User: The target is an HPt domain-containing protein from Cytophagales, possibly just one domain of it, and the binder is a nanobody.

Target: MADKELIDLNQVRKIAYQDPDFTKEILNISIQEIPKITREIKTALEKKDSEASKQAVHKIKPTFYTLGSDHFGDLAKKVQDHLADGGELDSVIGEIEEIIAIEPVIIEEIKKKLTLLQGI

Starting design: QVQLVESGGGLVQAGGSLRLSCAASGSDSSVFGIGWYRQAPGKERELVAAIGVRSRGTYYADSVKGRFTISRDNAKNTVYLQMNSLKPEDTAVYYCAAESLFSDIDYWGQGTQVTVSS

The two are predicted to dock like this:
Amino acid sequence: MADKELIDLNQVRKIAYQDPDFTKEILNISIQEIPKITREIKTALEKKDSEASKQAVHKIKPTFYTLGSDHFGDLAKKVQDHLADGGELDSVIGEIEEIIAIEPVIIEEIKKKLTLLQGI
Amino acid sequence: QVQLVESGGGLVQAGGSLRLSCAASGSDSSVFGIGWYRQAPGKERELVAAIGVRSRGTYYADSVKGRFTISRDNAKNTVYLQMNSLKPEDTAVYYCAAESLFSDIDYWGQGTQVTVSS
């Protein structure tokens, strides 16, 4: 309960130049794009495709940082760096599965933040 | 994929006006904004103004507030920067850029020179 916040709205606002309409747009895009990229990650892992896994994880990494989900941004960075260094895909499966598993939780948290911003 | 082409730069006297255009083609659903940046010789590129691609969000740097206006014509898929009361310190190459939620690769135009003489 008192662990890390998954979404840091102050970080999103910083990226959005403190503009409420930019803030909402970033959150709306994240809801639409995160599931697509997560599907790419899942497909790449199922095929044991190291390059596709690296590319898909690279793609989602900046989104985690934009949302203030630094734990998952760092996790994505770890996976990307490992694979870029020629590391085995099998040794980062656990990390990739964590990234896949957070999708429904992060989407729900983004929706909560959007509801909060509607009242503002 | 998004391509951006700037136009409207030139030489103008201090106190004058110019209107820059950024014509966009293609699409990328992860793009949330179009911004105008400028880079004077020997200086870092700085964001001047930004507008949302699907929202009414705007941003202006303090140095241009009240003088510059960013706008969008959705029918032409074009973003404009109206620059009034120009000063010599506004002299720079102006770039439009699209910012995406993903990737380290930003979409940038080629740039257009604005020169403001005393």

How does this design sit on the target?

Expert: All structures and binding outcomes here come from computed models, not measurements. Numbering runs sequentially along each chain, without an antibody scheme.

The nanobody covers a mostly helical surface. In CDR1, Ser29 hydrogen-bonds to target Glu33, and Phe32 rests against target Phe22 and Ile26. In CDR2, Arg54 forms a salt bridge with target Glu25, and Ser55 meets target Asp21. In CDR3, Leu101 lies against target Ile29 and Thr66, and Phe102 against target Glu33, Ile37 and Lys59. The target's loop residue Tyr17 is flanked by binder Leu47 and Tyr59 and hydrogen-bonds to binder Glu99.

User: What does S30I/V31I do in CDR1?

Expert: Predicted affinity rises, making this the best design so far. Ser30 only grazed target Ile29, whereas Ile30 lies against target Glu33. Ile31, like the valine, just brushes target Ile29. CDR3 gains contacts too, including a backbone hydrogen bond from Leu101 to target Thr66. The larger side chains may bury more surface, though neither is tested alone.

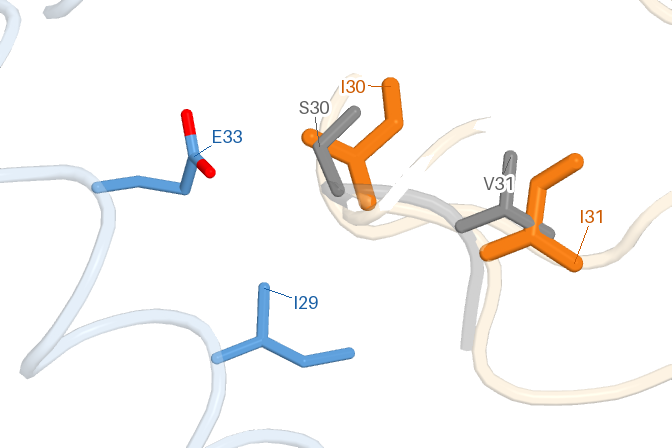
S30I/V31I near target Ile29 and Glu33, with old side chains gray, new ones orange and target residues blue. These views use one predicted model apiece and draw its polar contacts as dashes; the description keeps to bonds found in a majority of the models.

User: And F32L/G57L?

Expert: This is predicted to be severely damaging, and the variant cannot be placed reliably. Phe32 lay against target Phe22, Glu25 and Ile26, while Gly57 in CDR2 skimmed target Asp19, Asp21 and Phe22. Leucine may underfill the first site, overcrowd the second, or both.

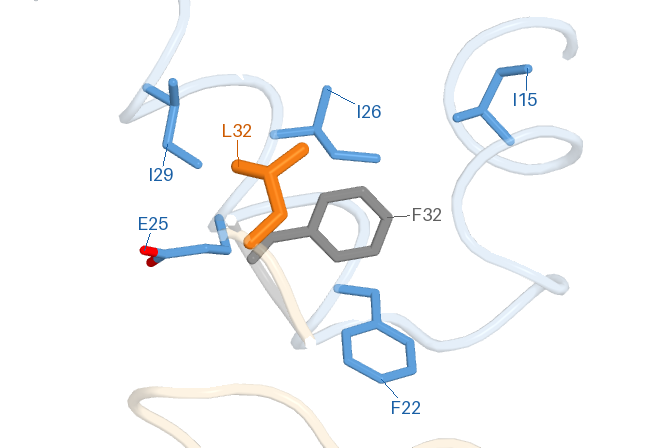
F32L laid onto the earlier pose, with target Ile15, Phe22, Glu25, Ile26 and Ile29.

User: What about I30T/R56P/G57A/E99R?

Expert: Predicted affinity falls sharply. Thr30 still meets target Glu33, and Arg99 still hydrogen-bonds to target Tyr17, though it no longer lies snugly against it. Pro56 loses the arginine's faint contact with target Asp21, while Ala57 presses on target Asp21 and Phe22. Proline and alanine both restrict the backbone, so CDR2 may be strained.

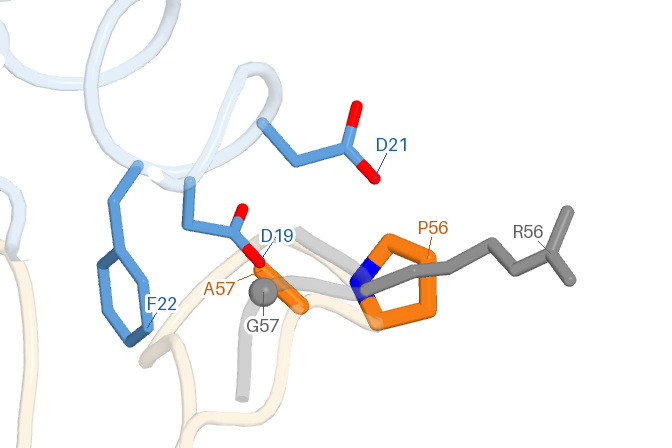
G57A and R56P beside target Asp19, Asp21 and Phe22.

User: How does G33L/S100R fare?

Expert: It is predicted to be damaging. Leu33 in CDR1 reaches target Tyr17 and Phe22, where glycine only grazed Phe22. Position 100 in CDR3 has no lasting contact either way. Leu101 and Phe102 gain contacts, but the hydrogen bonds from Ser29 to target Glu33 and Leu101 to target Thr66 disappear, which may outweigh the gains.

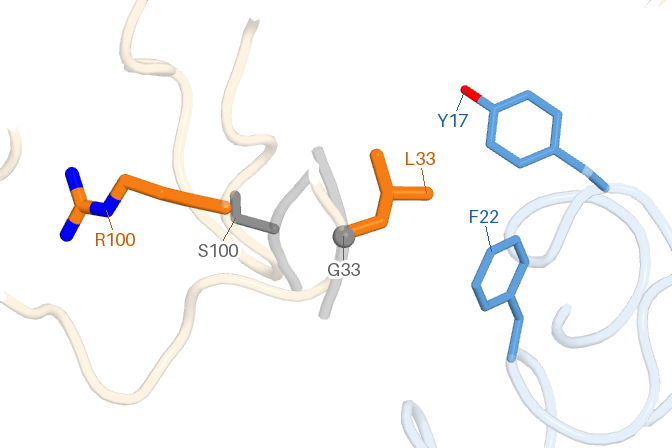
G33L/S100R, with target Tyr17 and Phe22.

User: What happens with S29A/I30T/A50S/R56S?

Expert: The set is predicted to be tolerated, with little change, so the best design so far stays. Ala29 cannot hydrogen-bond to target Glu33, and Ser50 in CDR2 loosens the alanine's contact with target Phe22. Thr30 keeps touching target Glu33, and position 56 remains marginal. The Ser29 hydrogen bond thus looks dispensable here, so its loss is unlikely to explain the previous variant alone.

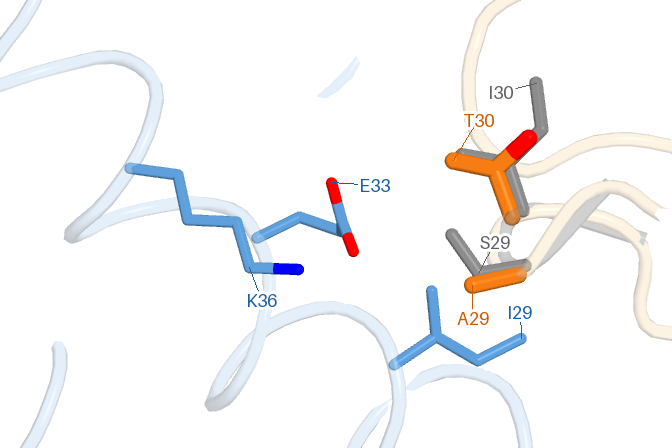
I30T and S29A near target Ile29, Glu33 and Lys36.

User: And I30Y/G52W?

Expert: Predicted affinity falls steeply, and no dependable complex emerges. Ile30 rested on target Glu33, and Gly52 in CDR2 lay just within reach of target Phe22. Either large ring could be too bulky, particularly tryptophan where there was no side chain.

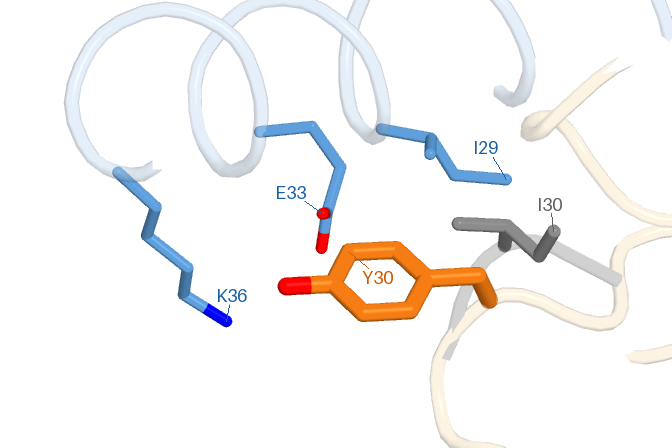
I30Y laid onto the earlier pose, near target Ile29, Glu33 and Lys36.

User: What comes of I30T/V53T/S100R/I105T?

Expert: This variant is predicted to be advantageous and becomes the best design so far. Thr30 preserves the contact with target Glu33, while positions 53, 100 and 105 make no steady contact before or after. Elsewhere, Leu101 gains target Ile26, Phe102 gains target Ile34, and Ala50 shifts from target Phe22 to Tyr17, while Phe32 and Glu99 lose some packing. Any benefit seems indirect, as the mutated residues' own contacts do not explain it.

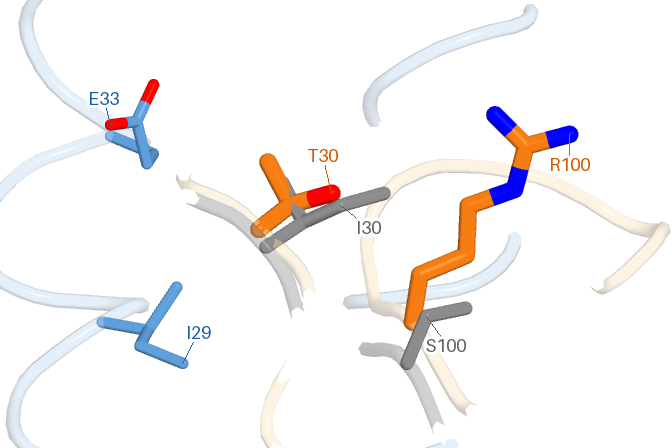
I30T and S100R, with target Ile29 and Glu33.

User: What about R54L/F102E?

Expert: A large fall in affinity is predicted, with no trustworthy binding arrangement. Leucine cannot replace Arg54's salt bridge to target Glu25. Phe102 nestled among target Glu33, Ile34, Ile37, Lys59, Ile60 and Thr63, its backbone hydrogen-bonded to Thr63. Glutamate would bring a charge into that largely nonpolar pocket, so either mutation could be responsible.

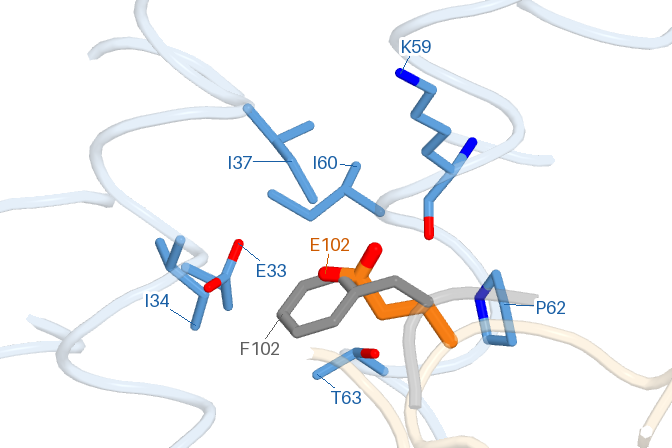
F102E laid onto the earlier pose, with target Glu33, Ile34, Ile37, Lys59, Ile60, Pro62 and Thr63.

User: How about I31T/F32I?

Expert: These mutations are predicted to be highly damaging, leaving the placement uncertain. Ile31 hardly reached target Ile29, but Phe32 covered target Phe22 and Ile26. A branched aliphatic side chain may be a poor substitute for the flat ring, though Thr31 could also unsettle the loop.

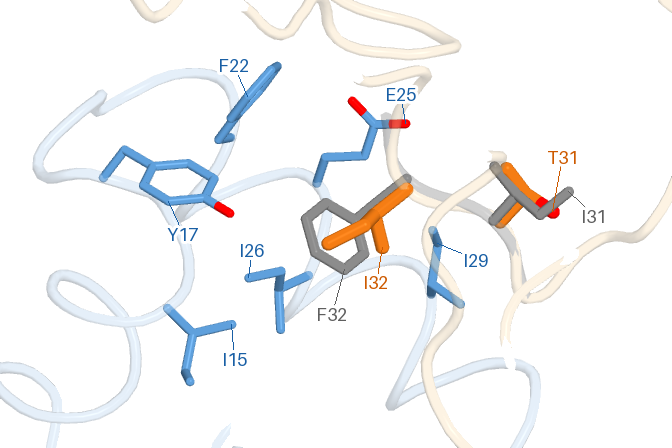
F32I and I31T, with target Ile15, Tyr17, Phe22, Glu25, Ile26 and Ile29.

User: And G33W/G57V?

Expert: Predicted affinity falls heavily, and the complex is not modelled convincingly. Both glycines sat at the edge of target Phe22, with Gly57 also near target Asp19 and Asp21. There may be too little room for tryptophan, valine or both.

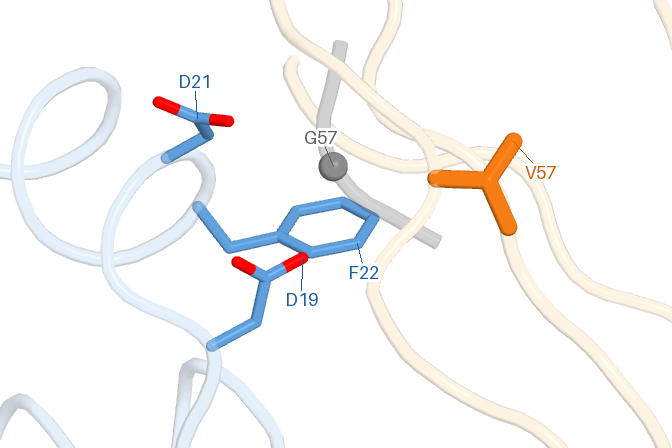
G57V laid onto the earlier pose, beside target Asp19, Asp21 and Phe22.

User: What does I31L/Y59D/F102D/D104R do?

Expert: It is predicted to be very damaging and yields no reliable placement. Position 31 was peripheral, but aspartates replace the rings that lay against target Tyr17 and filled the pocket by target Ile37. In CDR3, Asp104 formed a salt bridge with target Lys61, which arginine would tend to repel. The blame cannot be divided among them.

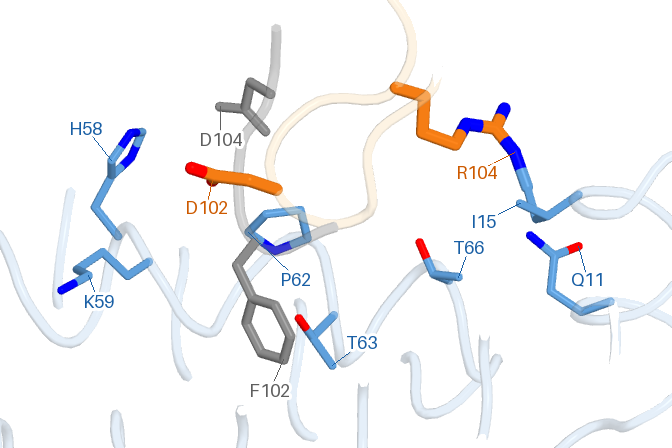
F102D and D104R, with target Gln11, Ile15, His58, Lys59, Pro62, Thr63 and Thr66.

User: What about T30S/G57A?

Expert: Predicted affinity falls a long way. Ser30 gives up the threonine's contact with target Glu33, and Ala57 again presses against target Asp21 and Phe22. Despite new backbone hydrogen bonds elsewhere, Ser55 loses target Asp21 and Phe102 loses target Ile34 and Ile60. Every variant replacing Gly57 has fared badly, suggesting that even a methyl group is unwelcome, although other mutations always accompany it.

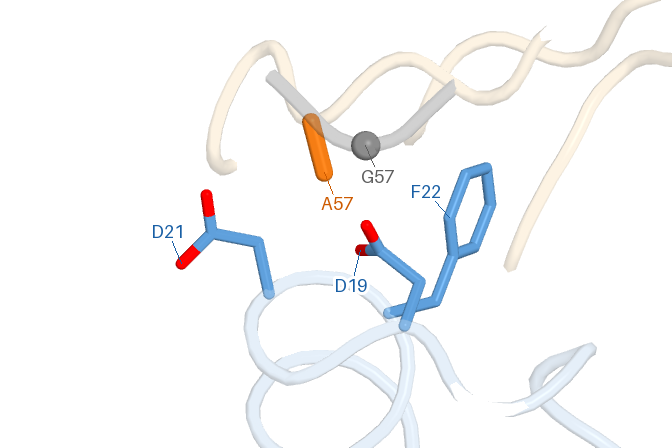
G57A beside target Asp19, Asp21 and Phe22.

User: How does A50K/D104E turn out?

Expert: The pair is predicted to be strongly damaging. Lys50 keeps the alanine's contact with target Tyr17, adds a hydrogen bond to it and reaches target Phe22. Glu104, however, loses the salt bridge to target Lys61 and only skims target His58, while Phe102 slips from target Ile34, Lys59 and Ile60. Burying lysine may be costly, and glutamate may be too long despite its matching charge.

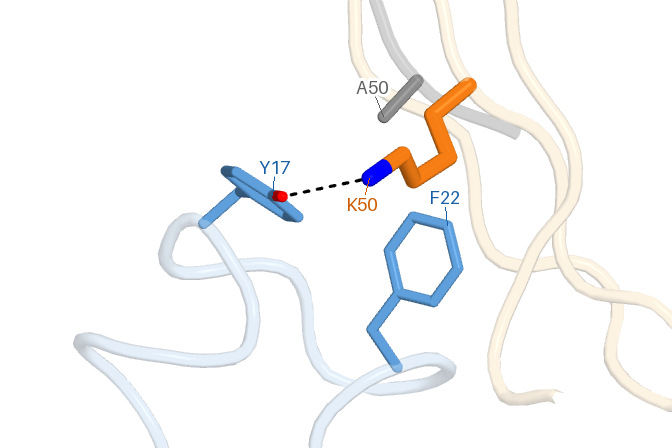
A50K beside target Tyr17 and Phe22.

User: And S29D/F32L?

Expert: Predicted affinity falls drastically, with no credible complex. Ser29 hydrogen-bonded to target Glu33, which aspartate would tend to repel. Leucine again removes the ring that rested on target Phe22 and Ile26. That fits a need for Phe32 without isolating it.

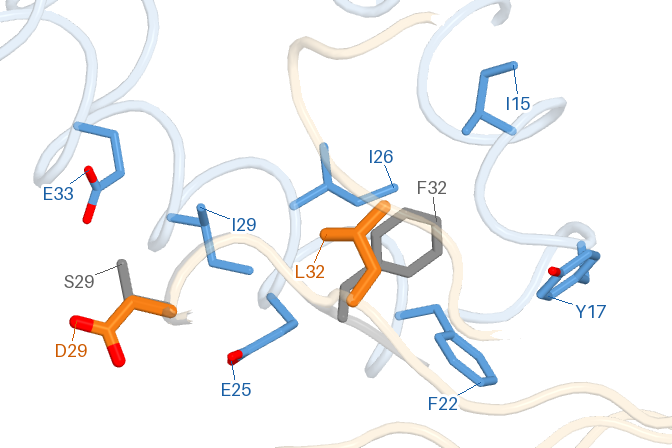
F32L and S29D laid onto the earlier pose, with target Ile15, Tyr17, Phe22, Glu25, Ile26, Ile29 and Glu33.

User: What happens with I51L/F102I?

Expert: The variant is predicted to be severely damaging. Position 51 in CDR2 only brushes target Phe22 either way. Ile102 retains just target Ile37 from the phenylalanine's broad pocket and loses the backbone hydrogen bond to target Thr63. Leu101 shifts from target Ile26 toward Thr63 and Thr66. Hydrophobicity alone seems insufficient at 102, where the ring's size and shape probably matter.

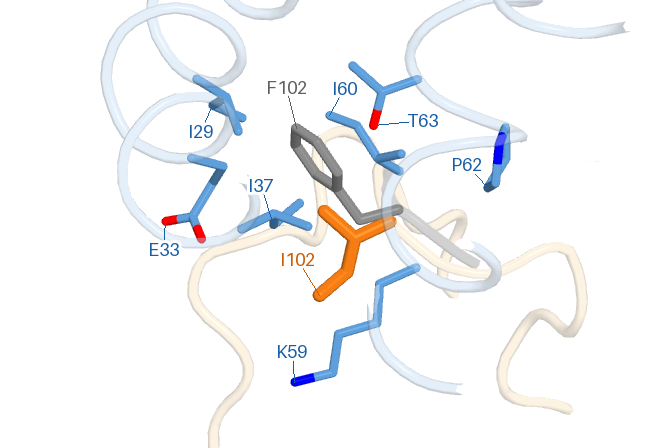
F102I, with target Ile29, Glu33, Ile37, Lys59, Ile60, Pro62 and Thr63.

User: What about G33L/T58I?

Expert: Predicted affinity rises, and this is now the best design so far. Leu33 fills space against target Tyr17 and Phe22. In CDR2, Thr58 only grazed target Asp19 and Phe22, whereas Ile58 makes a backbone hydrogen bond to Asp19. Framework Tyr37 gains a hydrogen bond to target Tyr17, and Phe32 shifts from target Phe22 toward Glu25. Leu33 made the same contacts in the weaker G33L/S100R variant, so its value may depend on Ile58 or the other intervening mutations.

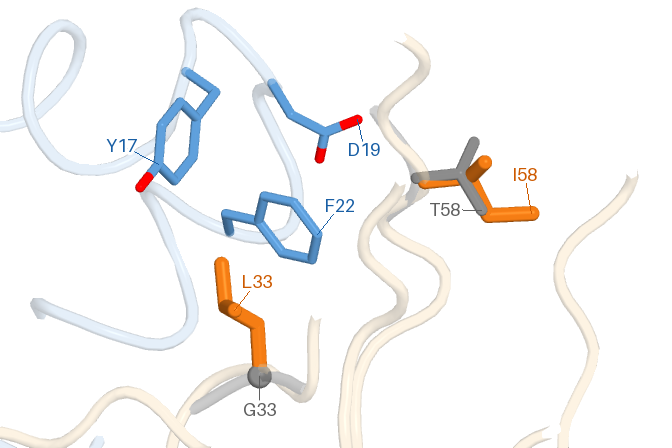
T58I and G33L beside target Tyr17, Asp19 and Phe22.

User: And I31Y/R54K?

Expert: This is predicted to be very damaging. Tyr31 only brushes target Ile29, as isoleucine did, and Lys54 keeps the salt bridge with target Glu25. Phe102 loses its contact with target Ser30, but the contacts do not account for so large a fall.

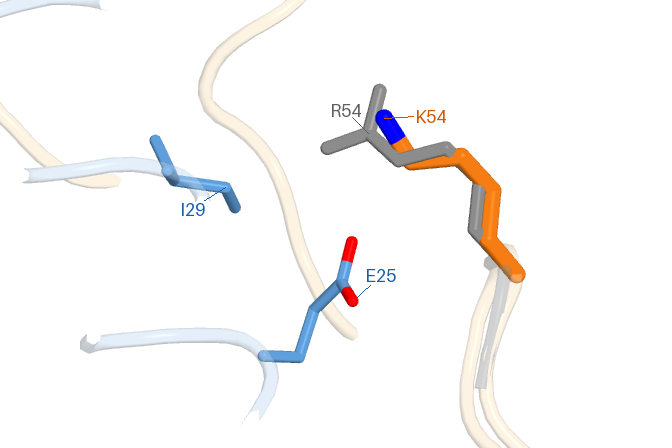
R54K near target Glu25 and Ile29.

User: Which design is best overall?

Expert: The G33L/T58I variant, whose predicted affinity is far above the start and whose interface is modelled with confidence. Altogether it carries S30T/V31I/G33L/V53T/T58I/S100R/I105T.

Final design: QVQLVESGGGLVQAGGSLRLSCAASGSDSTIFLIGWYRQAPGKERELVAAIGTRSRGIYYADSVKGRFTISRDNAKNTVYLQMNSLKPEDTAVYYCAAERLFSDTDYWGQGTQVTVSS

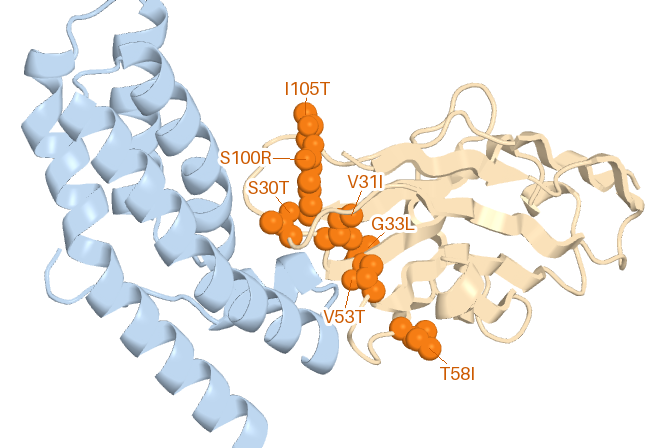
The whole final complex, with the target pale blue, the binder pale orange and side chains that differ from the start as orange spheres.

User: So what does this target want from a binder?

Expert: The predictions favor phenylalanine at binder position 102, filling the pocket around target Ile34, Ile37 and Ile60, and at 32, against target Glu25 and Ile26. Leu101 covers target Ile26 and Ile29 alongside them. Target Tyr17 suits a mixed setting, with nonpolar contact from binder Leu33, Leu47 and Tyr59 and hydrogen bonds from binder Tyr37 and Glu99. Leu33 is favored in the company of Ile58, whose backbone reaches target Asp19.

Among charged residues, the predictions favor Arg54 opposite target Glu25 and Asp104 opposite target Lys61, and variants with same-charge substitutes fare poorly. They also favor threonine or isoleucine at binder position 30, a small residue at 50 and glycine at 57.

They disfavor charged or aliphatic replacements at 102, losing the ring at 32, acid at 29, and large rings at 30, 31, 33 or 52. Since every variant combines mutations, each of these preferences is an inference.